Scientist: What surface does the binder cover on TsaE, the tRNA threonylcarbamoyladenosine biosynthesis protein from Candidatus Uhrbacteria?

Target: MKKRIVSHSERETFAFAKAFAKTLRGGTVVGLIGDLGSGKTTFVRGLARALGIRESVRSPTFTLMHVHRIRNSKLGFRVLIHVDAYRLRNERELEEIGIGEFLGKPDTVVLIEWADRVRGVLQKTKKIRRLHFFHETDPQKRRIEET

Starting minibinder, 72 residues: EDDLEDELEDLEIKLEILYRLSRGASRYGRKLRRAGKSDPAARRRLRRLRKRRLRDIRRLKREIDRLERARR

The predicted pose of the binder on its target:
């Protein structure tokens, strides 16, 4: 899978998300890092679609997290927990909500937007994948890099 | 019918996850207390979160019950 793309459209970001989904395994924590409008939520919608999530997906900025059932039984995990750390003061708030019960668990993938706000949680997790989202000079372009 | 069963399974999984989150939050609170690191602000946040989750759990249970009655 490519570690870096430049996306010109929602369709291209969805294609990258679909390819990313094929490499995803239960117990993984995916950190999304980038500014507002950099394509993180578009990527999450594409990923949700690829994972067989039927409901509309929006960033849980005010509610902190959403739980989504994975309907594709061939993937080996059954739950996506979507967290938005934008409003968190510190990473202890993630531990306070009980997210630790899901980190590294094979039935679950945890997806964290604004993951740079909770670096300590990411460092404690063995199966970590980080995606960085950048604006480009062209307002229609986004650059997505896995590190 | 199939849509009803799918919705029930979705709600039941969400309910299971809320229970797991609640257990995780409780365990973290006890860990802090045993380590002498529990402060009043953290205790208030955990209490508020517990109340919110209990409301959400009750709401999900009512919706599940409603859908189960509609299935019959």
């Amino acid at each position: 899978m490519k570690k870096r793309i430049v996306s010109h459209s929602e369709r291209e970001t969805f294609a990258f998300a679909k390819a990313f989904a094929k490499t995803l395994r239960g117990g993984t924590v995916v950190g999304l890092i980038g500014d507002l409008g950099s394509g993180k939520t578009t990527f999450v919608r594409g990923l949700a679609r690829a994972l067989g999530i039927r409901e509309s997906v929006r960033s849980p900025t005010f509610t902190l997290m959403h739980v989504h059932r994975i309907r594709n039984s061939k993937l080996g995990f059954r739950v996506l927990i979507h967290v938005d750390a934008y409003r968190l003061r510190n990473e202890r708030e993630l531990e306070e909500i009980g997210i630790g019960e899901f980190l590294g668990k094979p039935d679950t993938v945890v997806l964290i937007e604004w993951a740079d706000r909770v670096r300590g949680v990411l460092q404690k997790t063995k199966k970590i994948r980080r995606l960085h989202f950048f604006h480009e000079t062209d307002p229609q372009k986004r650059r997505i890099e896995e590190t | 019918e199939d849509d009803l069963e799918d919705e029930l399974e979705d709600l039941e999984i969400k309910l299971e996850i809320l229970y797991r989150l609640s257990r995780g939050a409780s365990r973290y609170g006890r860990k802090l207390r045993r380590a002498g690191k529990s402060d009043p602000a953290a205790r208030r946040r955990l209490r508020r979160l517990r109340k919110r989750r209990l409301r959400d759990i009750r709401r999900l249970k009512r919706e599940i019950d409603r859908l189960e009655r509609a299935r019959r």

Colleague: Its first helix crosses the target's hydrophobic Val67 and Phe102, beside an arginine cluster, while its second meets the target's Glu96 and Ile97. Structures and outcomes alike are computed, with each effect inferred by comparing predicted interfaces rather than measured.

Scientist: The first trial changes the binder's isoleucine 13 to valine and alanine 42 to serine. Ile13 rests on the target's Arg69, and Ala42 grazes its Arg92 and Glu96. Should I expect binding to change?

Colleague: Yes, for the better in the prediction, making this the current lead. Val13 still rests on Arg69, and Ser42 hydrogen-bonds to Glu96. That bond may help, though neither edit is isolated.

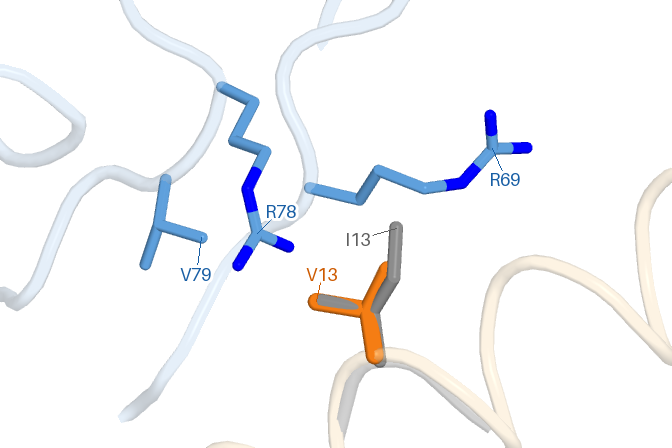
Isoleucine 13 to valine near the target's Arg69, Arg78 and Val79, with the old side chain gray, the new orange and target residues blue. Here and below, any dashes link polar atoms that lie close in one sampled model; some don't hold up in repeat predictions, and the text doesn't count them.

Scientist: Next come isoleucine 17 to phenylalanine and arginine 20 to asparagine. Ile17 sits against the target's Val67, Val79 and Phe102, while Arg20 touches Phe102 and pairs with Asp107. Is this a gain-of-binding variant?

Colleague: No, it is predicted to lose heavily, with no reliable placement. The ring may crowd the hydrophobic patch, and asparagine cannot make the salt bridge.

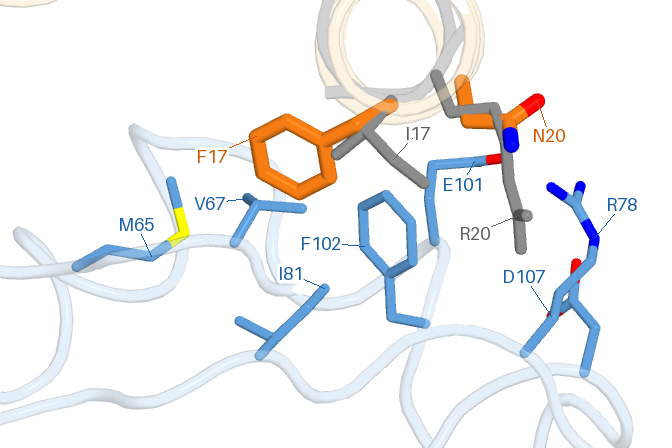
Isoleucine 17 to phenylalanine and arginine 20 to asparagine, overlaid on the earlier pose near the target's Val67, Phe102 and Asp107.

Scientist: Are lysine 14 to proline and arginine 45 to glutamate bad news? Lys14 brushes the target's Val67, and Arg45 pairs with its Glu96.

Colleague: Very bad news computationally, leaving no trustworthy pose. Proline probably disrupts the first helix, and glutamate would repel Glu96.

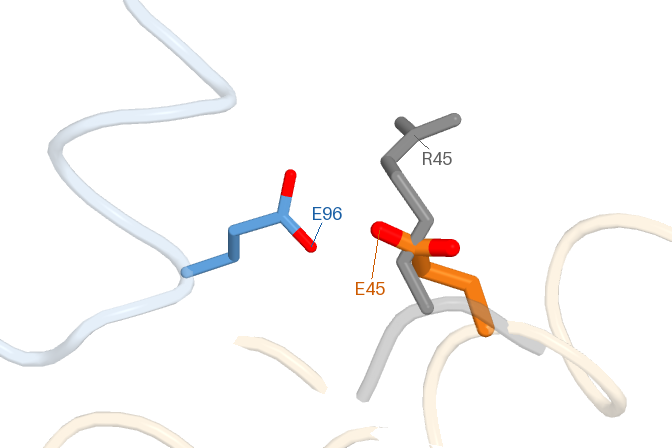
Arginine 45 to glutamate beside the target's Glu96.

Scientist: Should alanine 25 to threonine and leucine 32 to isoleucine leave binding intact? Ala25 skims the target's Glu96 through Gly98, and Leu32 leans on its Arg92.

Colleague: Predicted binding stays about level, so the lead stands. Thr25 hydrogen-bonds to Glu96's backbone, but Ile32 drops out of contact and other links to Arg92 and Glu96 vanish, perhaps cancelling the gain.

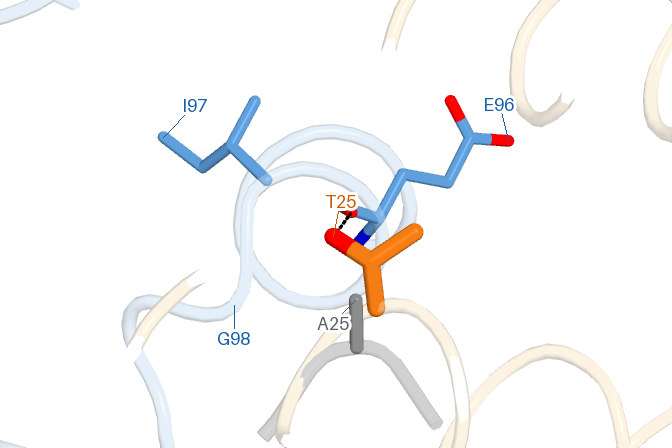
Alanine 25 to threonine near the target's Glu96, Ile97 and Gly98.

Scientist: Do serine 42 to arginine and arginine 45 to isoleucine gain binding? Both old residues bond to the target's Glu96.

Colleague: No, modelled binding falls. Arg42 pairs with the target's Glu93 but approaches the like-charged Arg89, and Ile45 finds no steady partner. Losing the bonds to Glu96 plausibly hurts.

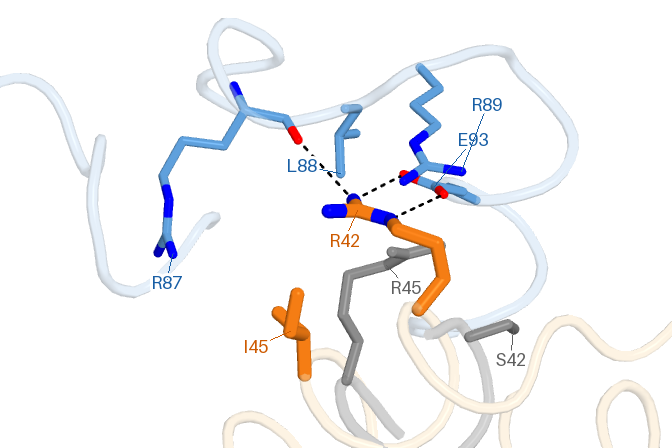
Serine 42 to arginine and arginine 45 to isoleucine near the target's Arg89 and Glu93, with the old binder overlaid on the new pose.

Scientist: Is it bad news to combine glutamate 9 to tyrosine, isoleucine 17 to methionine, alanine 25 to lysine and leucine 49 to glutamate? Glu9 lies on the target's Arg69, Ile17 on the hydrophobic patch, Ala25 near Ile97 and Leu49 against it.

Colleague: Yes, the predicted loss is large, with no dependable pose. Charges beside the hydrophobic Ile97 are suspect, but any of the edits could contribute.

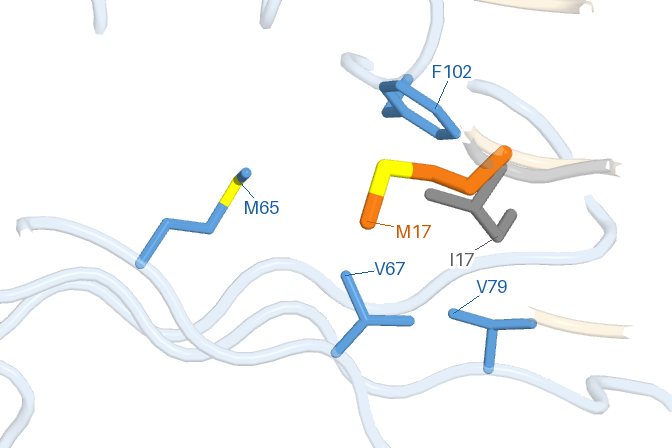
Isoleucine 17 to methionine, overlaid on the earlier pose near the target's Val67, Val79 and Phe102.

Scientist: Should I expect a change from aspartate 10 to lysine, arginine 20 to aspartate, alanine 25 to phenylalanine and leucine 49 to glycine? Asp10 pairs with the target's Arg69 and Arg71, Arg20 with Asp107, and the other two border Ile97.

Colleague: A steep predicted decline, without a credible placement. Both charge reversals likely turn attraction into repulsion, and glycine removes packing and can loosen a helix.

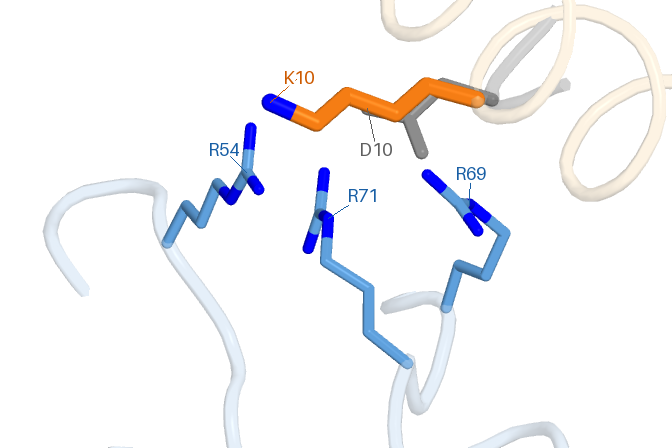
Aspartate 10 to lysine, overlaid on the earlier pose near the target's Arg54, Arg69 and Arg71.

Scientist: Do arginine 20 to leucine and lysine 37 to leucine make a gain-of-binding variant? Arg20 holds the target's Phe102 and Asp107, and Lys37 makes a backbone hydrogen bond with its Arg92.

Colleague: No, it loses predicted binding. Leu20 keeps Phe102 but gives up Asp107, Leu37 only grazes Arg92, and bonds to Glu96 disappear. Hydrophobic contact alone seems a poor substitute.

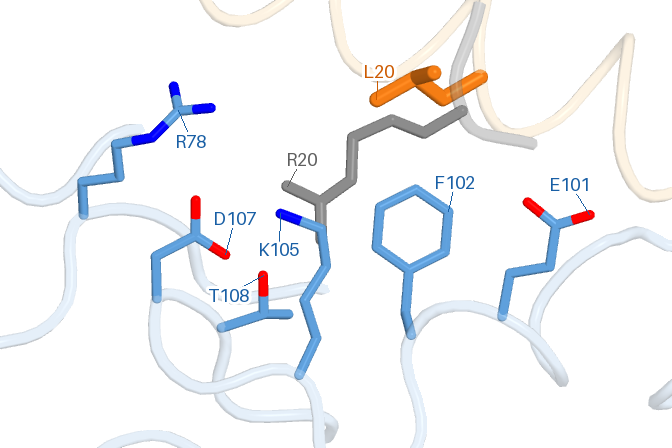
Arginine 20 to leucine near the target's Phe102 and Asp107.

Scientist: Are glutamate 9 to lysine and isoleucine 17 to valine bad news? Glu9 rests on the target's Arg69, and Ile17 on its Val67, Val79 and Phe102.

Colleague: No, good news in the prediction, and this becomes the current lead. Lys9 still lies on Arg69, while Val17 keeps Val67 and Phe102 but releases Val79. A smaller side chain may seat the helix better, though the contacts don't establish that.

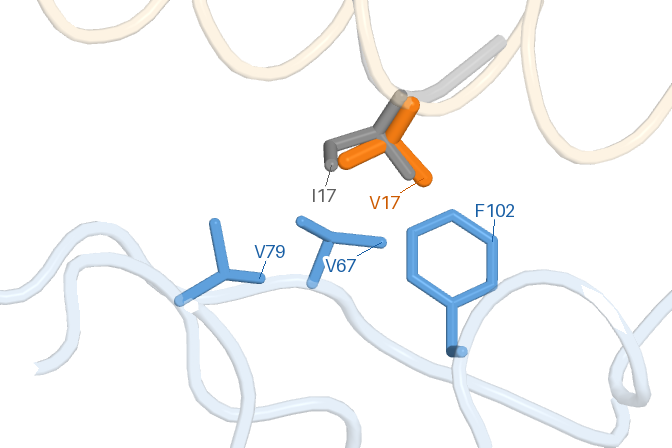
Isoleucine 17 to valine near the target's Val67, Val79 and Phe102.

Scientist: Should arginine 27 to lysine and arginine 72 to glutamine alter binding? Arg27 pairs with the target's Glu101, and Arg72 has no steady partner.

Colleague: They are expected to leave it intact, and the lead stays. Lys27 preserves the salt bridge and Gln72 remains out of contact, so either positive residue seems adequate at 27.

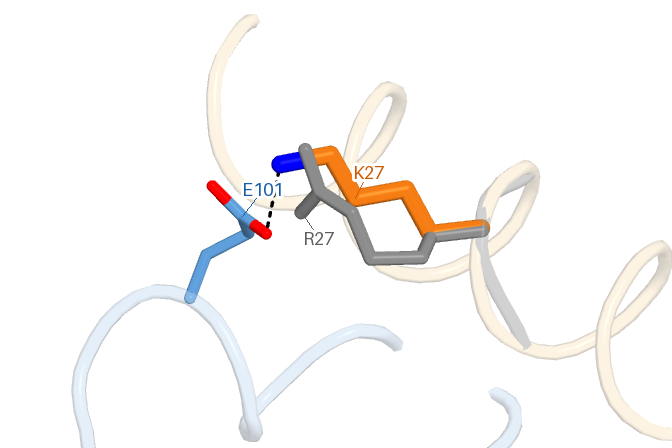
Arginine 27 to lysine beside the target's Glu101.

Scientist: Do valine 17 to isoleucine and alanine 25 to valine gain binding? Val17 touches the target's Val67 and Phe102, and Ala25 skims its Glu96 through Gly98.

Colleague: No, computed binding drops. Ile17 regains Val79 and Val25 meets Ile97, but hydrogen bonds to the target's Arg92, Glu96 and Glu101 go. Extra bulk may shift the binder.

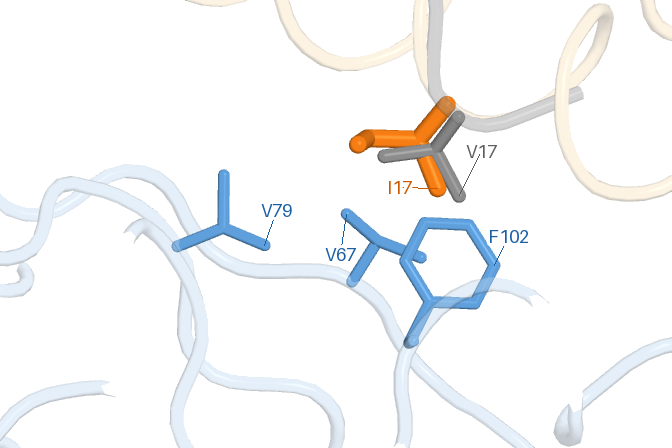
Valine 17 to isoleucine near the target's Val67, Val79 and Phe102.

Scientist: Are valine 17 to serine and arginine 53 to serine bad news? Val17 covers the hydrophobic patch, while Arg53 leans on the target's Ile97 and hydrogen-bonds to its backbone.

Colleague: Yes, predicted binding falls sharply and the pose is unresolved. Serine is probably too polar for the patch and too short to reach Ile97.

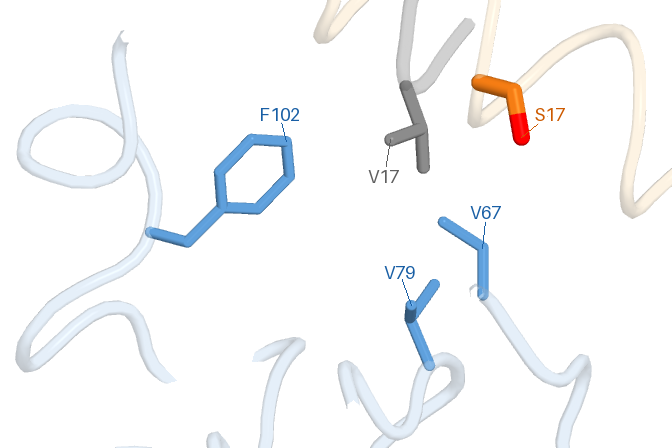
Valine 17 to serine, overlaid on the earlier pose near the target's Val67, Val79 and Phe102.

Scientist: What change should I expect from lysine 9 to leucine, leucine 18 to alanine, leucine 49 to isoleucine and arginine 59 to glutamate? Lys9 touches the target's Arg69 and Leu49 its Ile97; the others lack steady contacts.

Colleague: A predicted improvement, which becomes the current lead. Leu9 lies on Arg69, Ala18 meets the target's Phe62, Ile49 spans Glu96 and Ile97, and Glu59 stays out of contact. The binder also reaches the target's Ser59 and Pro60, while Ser42 loses its hydrogen bond. Closer seating on the Phe62 loop may explain the gain, but the credit can't be divided.

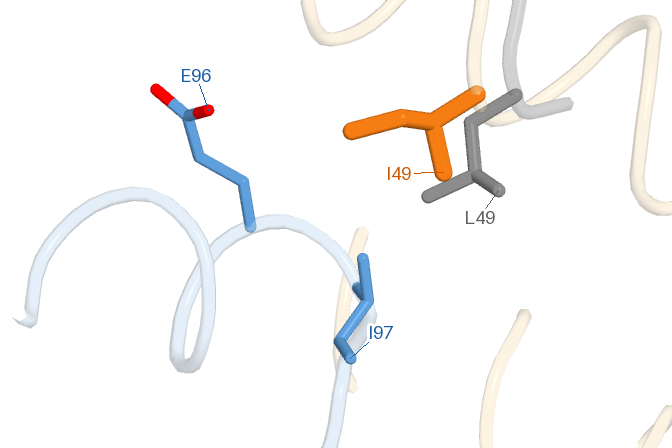
Leucine 49 to isoleucine beside the target's Glu96 and Ile97.

Scientist: Do glutamate 7 to glutamine and arginine 53 to glutamine gain binding? Glu7 has no steady partner, and Arg53 bonds to the backbone of the target's Ile97.

Colleague: No, they are predicted to be neutral and aren't kept. Gln7 grazes the target's Val57, and Gln53 retains the hydrogen bond, which apparently needs no charge.

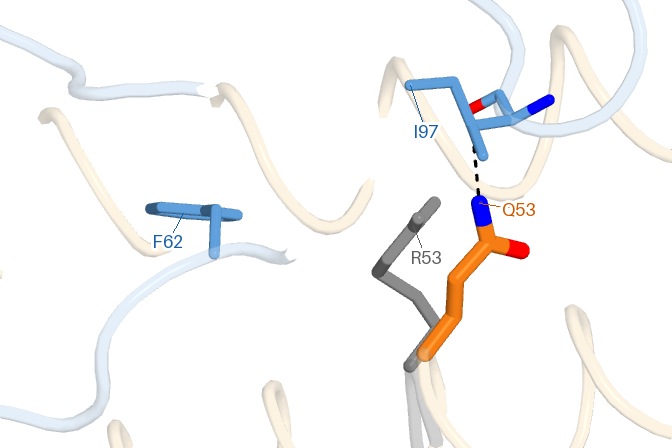
Arginine 53 to glutamine near the target's Phe62 and Ile97.

Scientist: Are leucine 11 to glutamate, lysine 14 to tryptophan, arginine 20 to lysine and lysine 37 to aspartate bad news? On the target, Leu11 brushes Pro60, Lys14 contacts Ser59, Phe62 and Val67, and Arg20 holds Glu101, Phe102 and Asp107. Lys37 is free.

Colleague: Yes, modelled binding weakens and the pose changes. Trp14 moves to the target's Arg69 and Arg78, Lys20 loses Asp107, and neither new acid makes steady contact. The bulky ring may displace the helix.

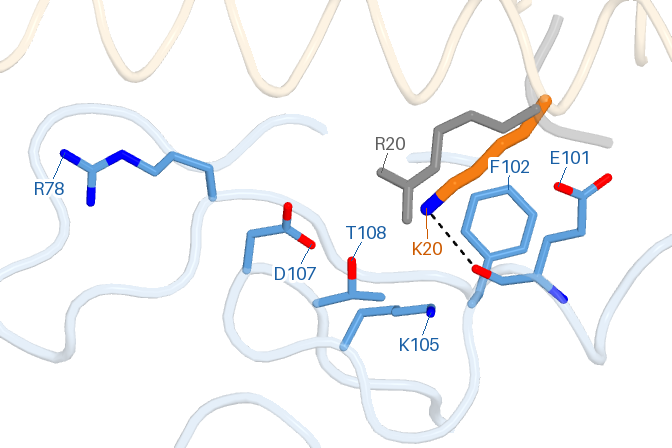
Arginine 20 to lysine near the target's Glu101, Phe102 and Asp107.

Scientist: Should arginine 27 to lysine together with arginine 53 to glutamine leave binding intact? The old residues bond to the target's Glu101 and Ile97, respectively.

Colleague: Yes, the prediction is about level and the lead stands. Both bonds survive, which likely explains the tolerance.

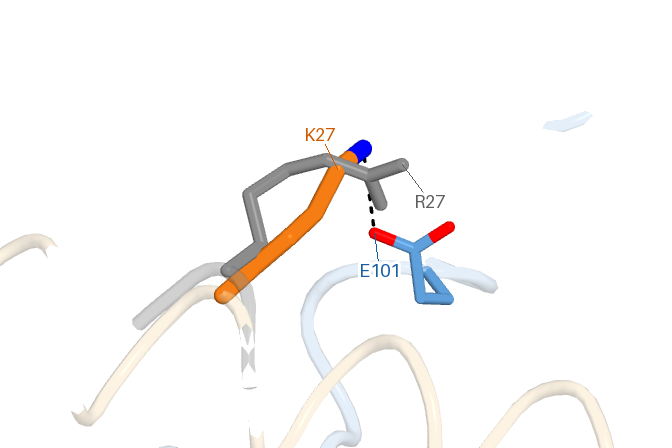
Arginine 27 to lysine beside the target's Glu101.

Scientist: Do lysine 14 to tyrosine and arginine 20 to tyrosine gain binding? Lys14 contacts the target's Ser59, Phe62 and Val67, and Arg20 its Glu101, Phe102 and Asp107.

Colleague: No, they bring a large predicted loss and no convincing pose. The rings may fit poorly where flexible chains lay, and the salt bridge is forfeited.

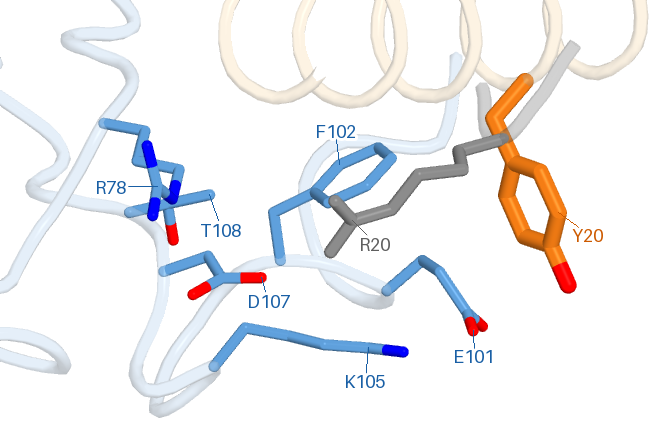
Arginine 20 to tyrosine near the target's Glu101, Phe102 and Asp107.

Scientist: Which design comes out best?

Colleague: The current lead, predicted to bind far better than the start, with a confidently modelled interface. It carries Leu9, Val13, Val17, Ala18, Ser42, Ile49 and Glu59.

Final sequence: EDDLEDELLDLEVKLEVAYRLSRGASRYGRKLRRAGKSDPASRRRLRRIRKRRLRDIRELKREIDRLERARR

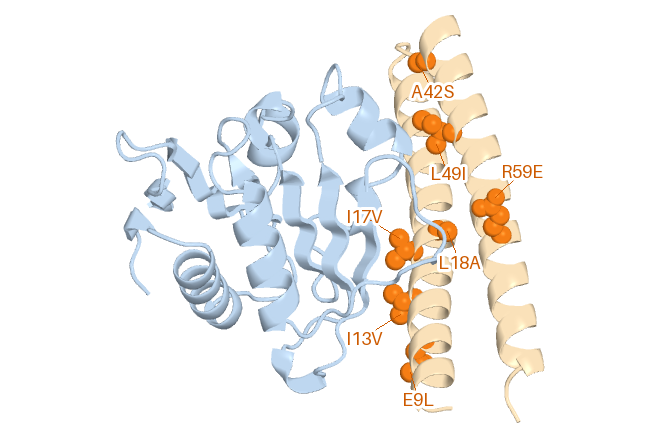
The final complex, with the target pale blue, the binder pale orange and side chains differing from the start as orange spheres.

Scientist: So what does this target want from a binder?

Colleague: The predictions favor acidic binder residues at 6 and 10 facing the target's Arg69 and Arg71, and compact hydrophobic ones at 17, 18 and 21 over its Phe62, Val67 and Phe102. They favor lysine at 14, arginine at 20 for the target's Asp107, and positive charges at 27 and 45 for its Glu101 and Glu96. At its Ile97, they favor a hydrophobic residue at 49 and a long hydrogen-bond donor at 53. Although the edits came in groups, the pattern argues against aromatics at 14, 17 or 20, serine at 17, reversed charges at 10, 20 or 45, and proline or glycine within the contacting helices.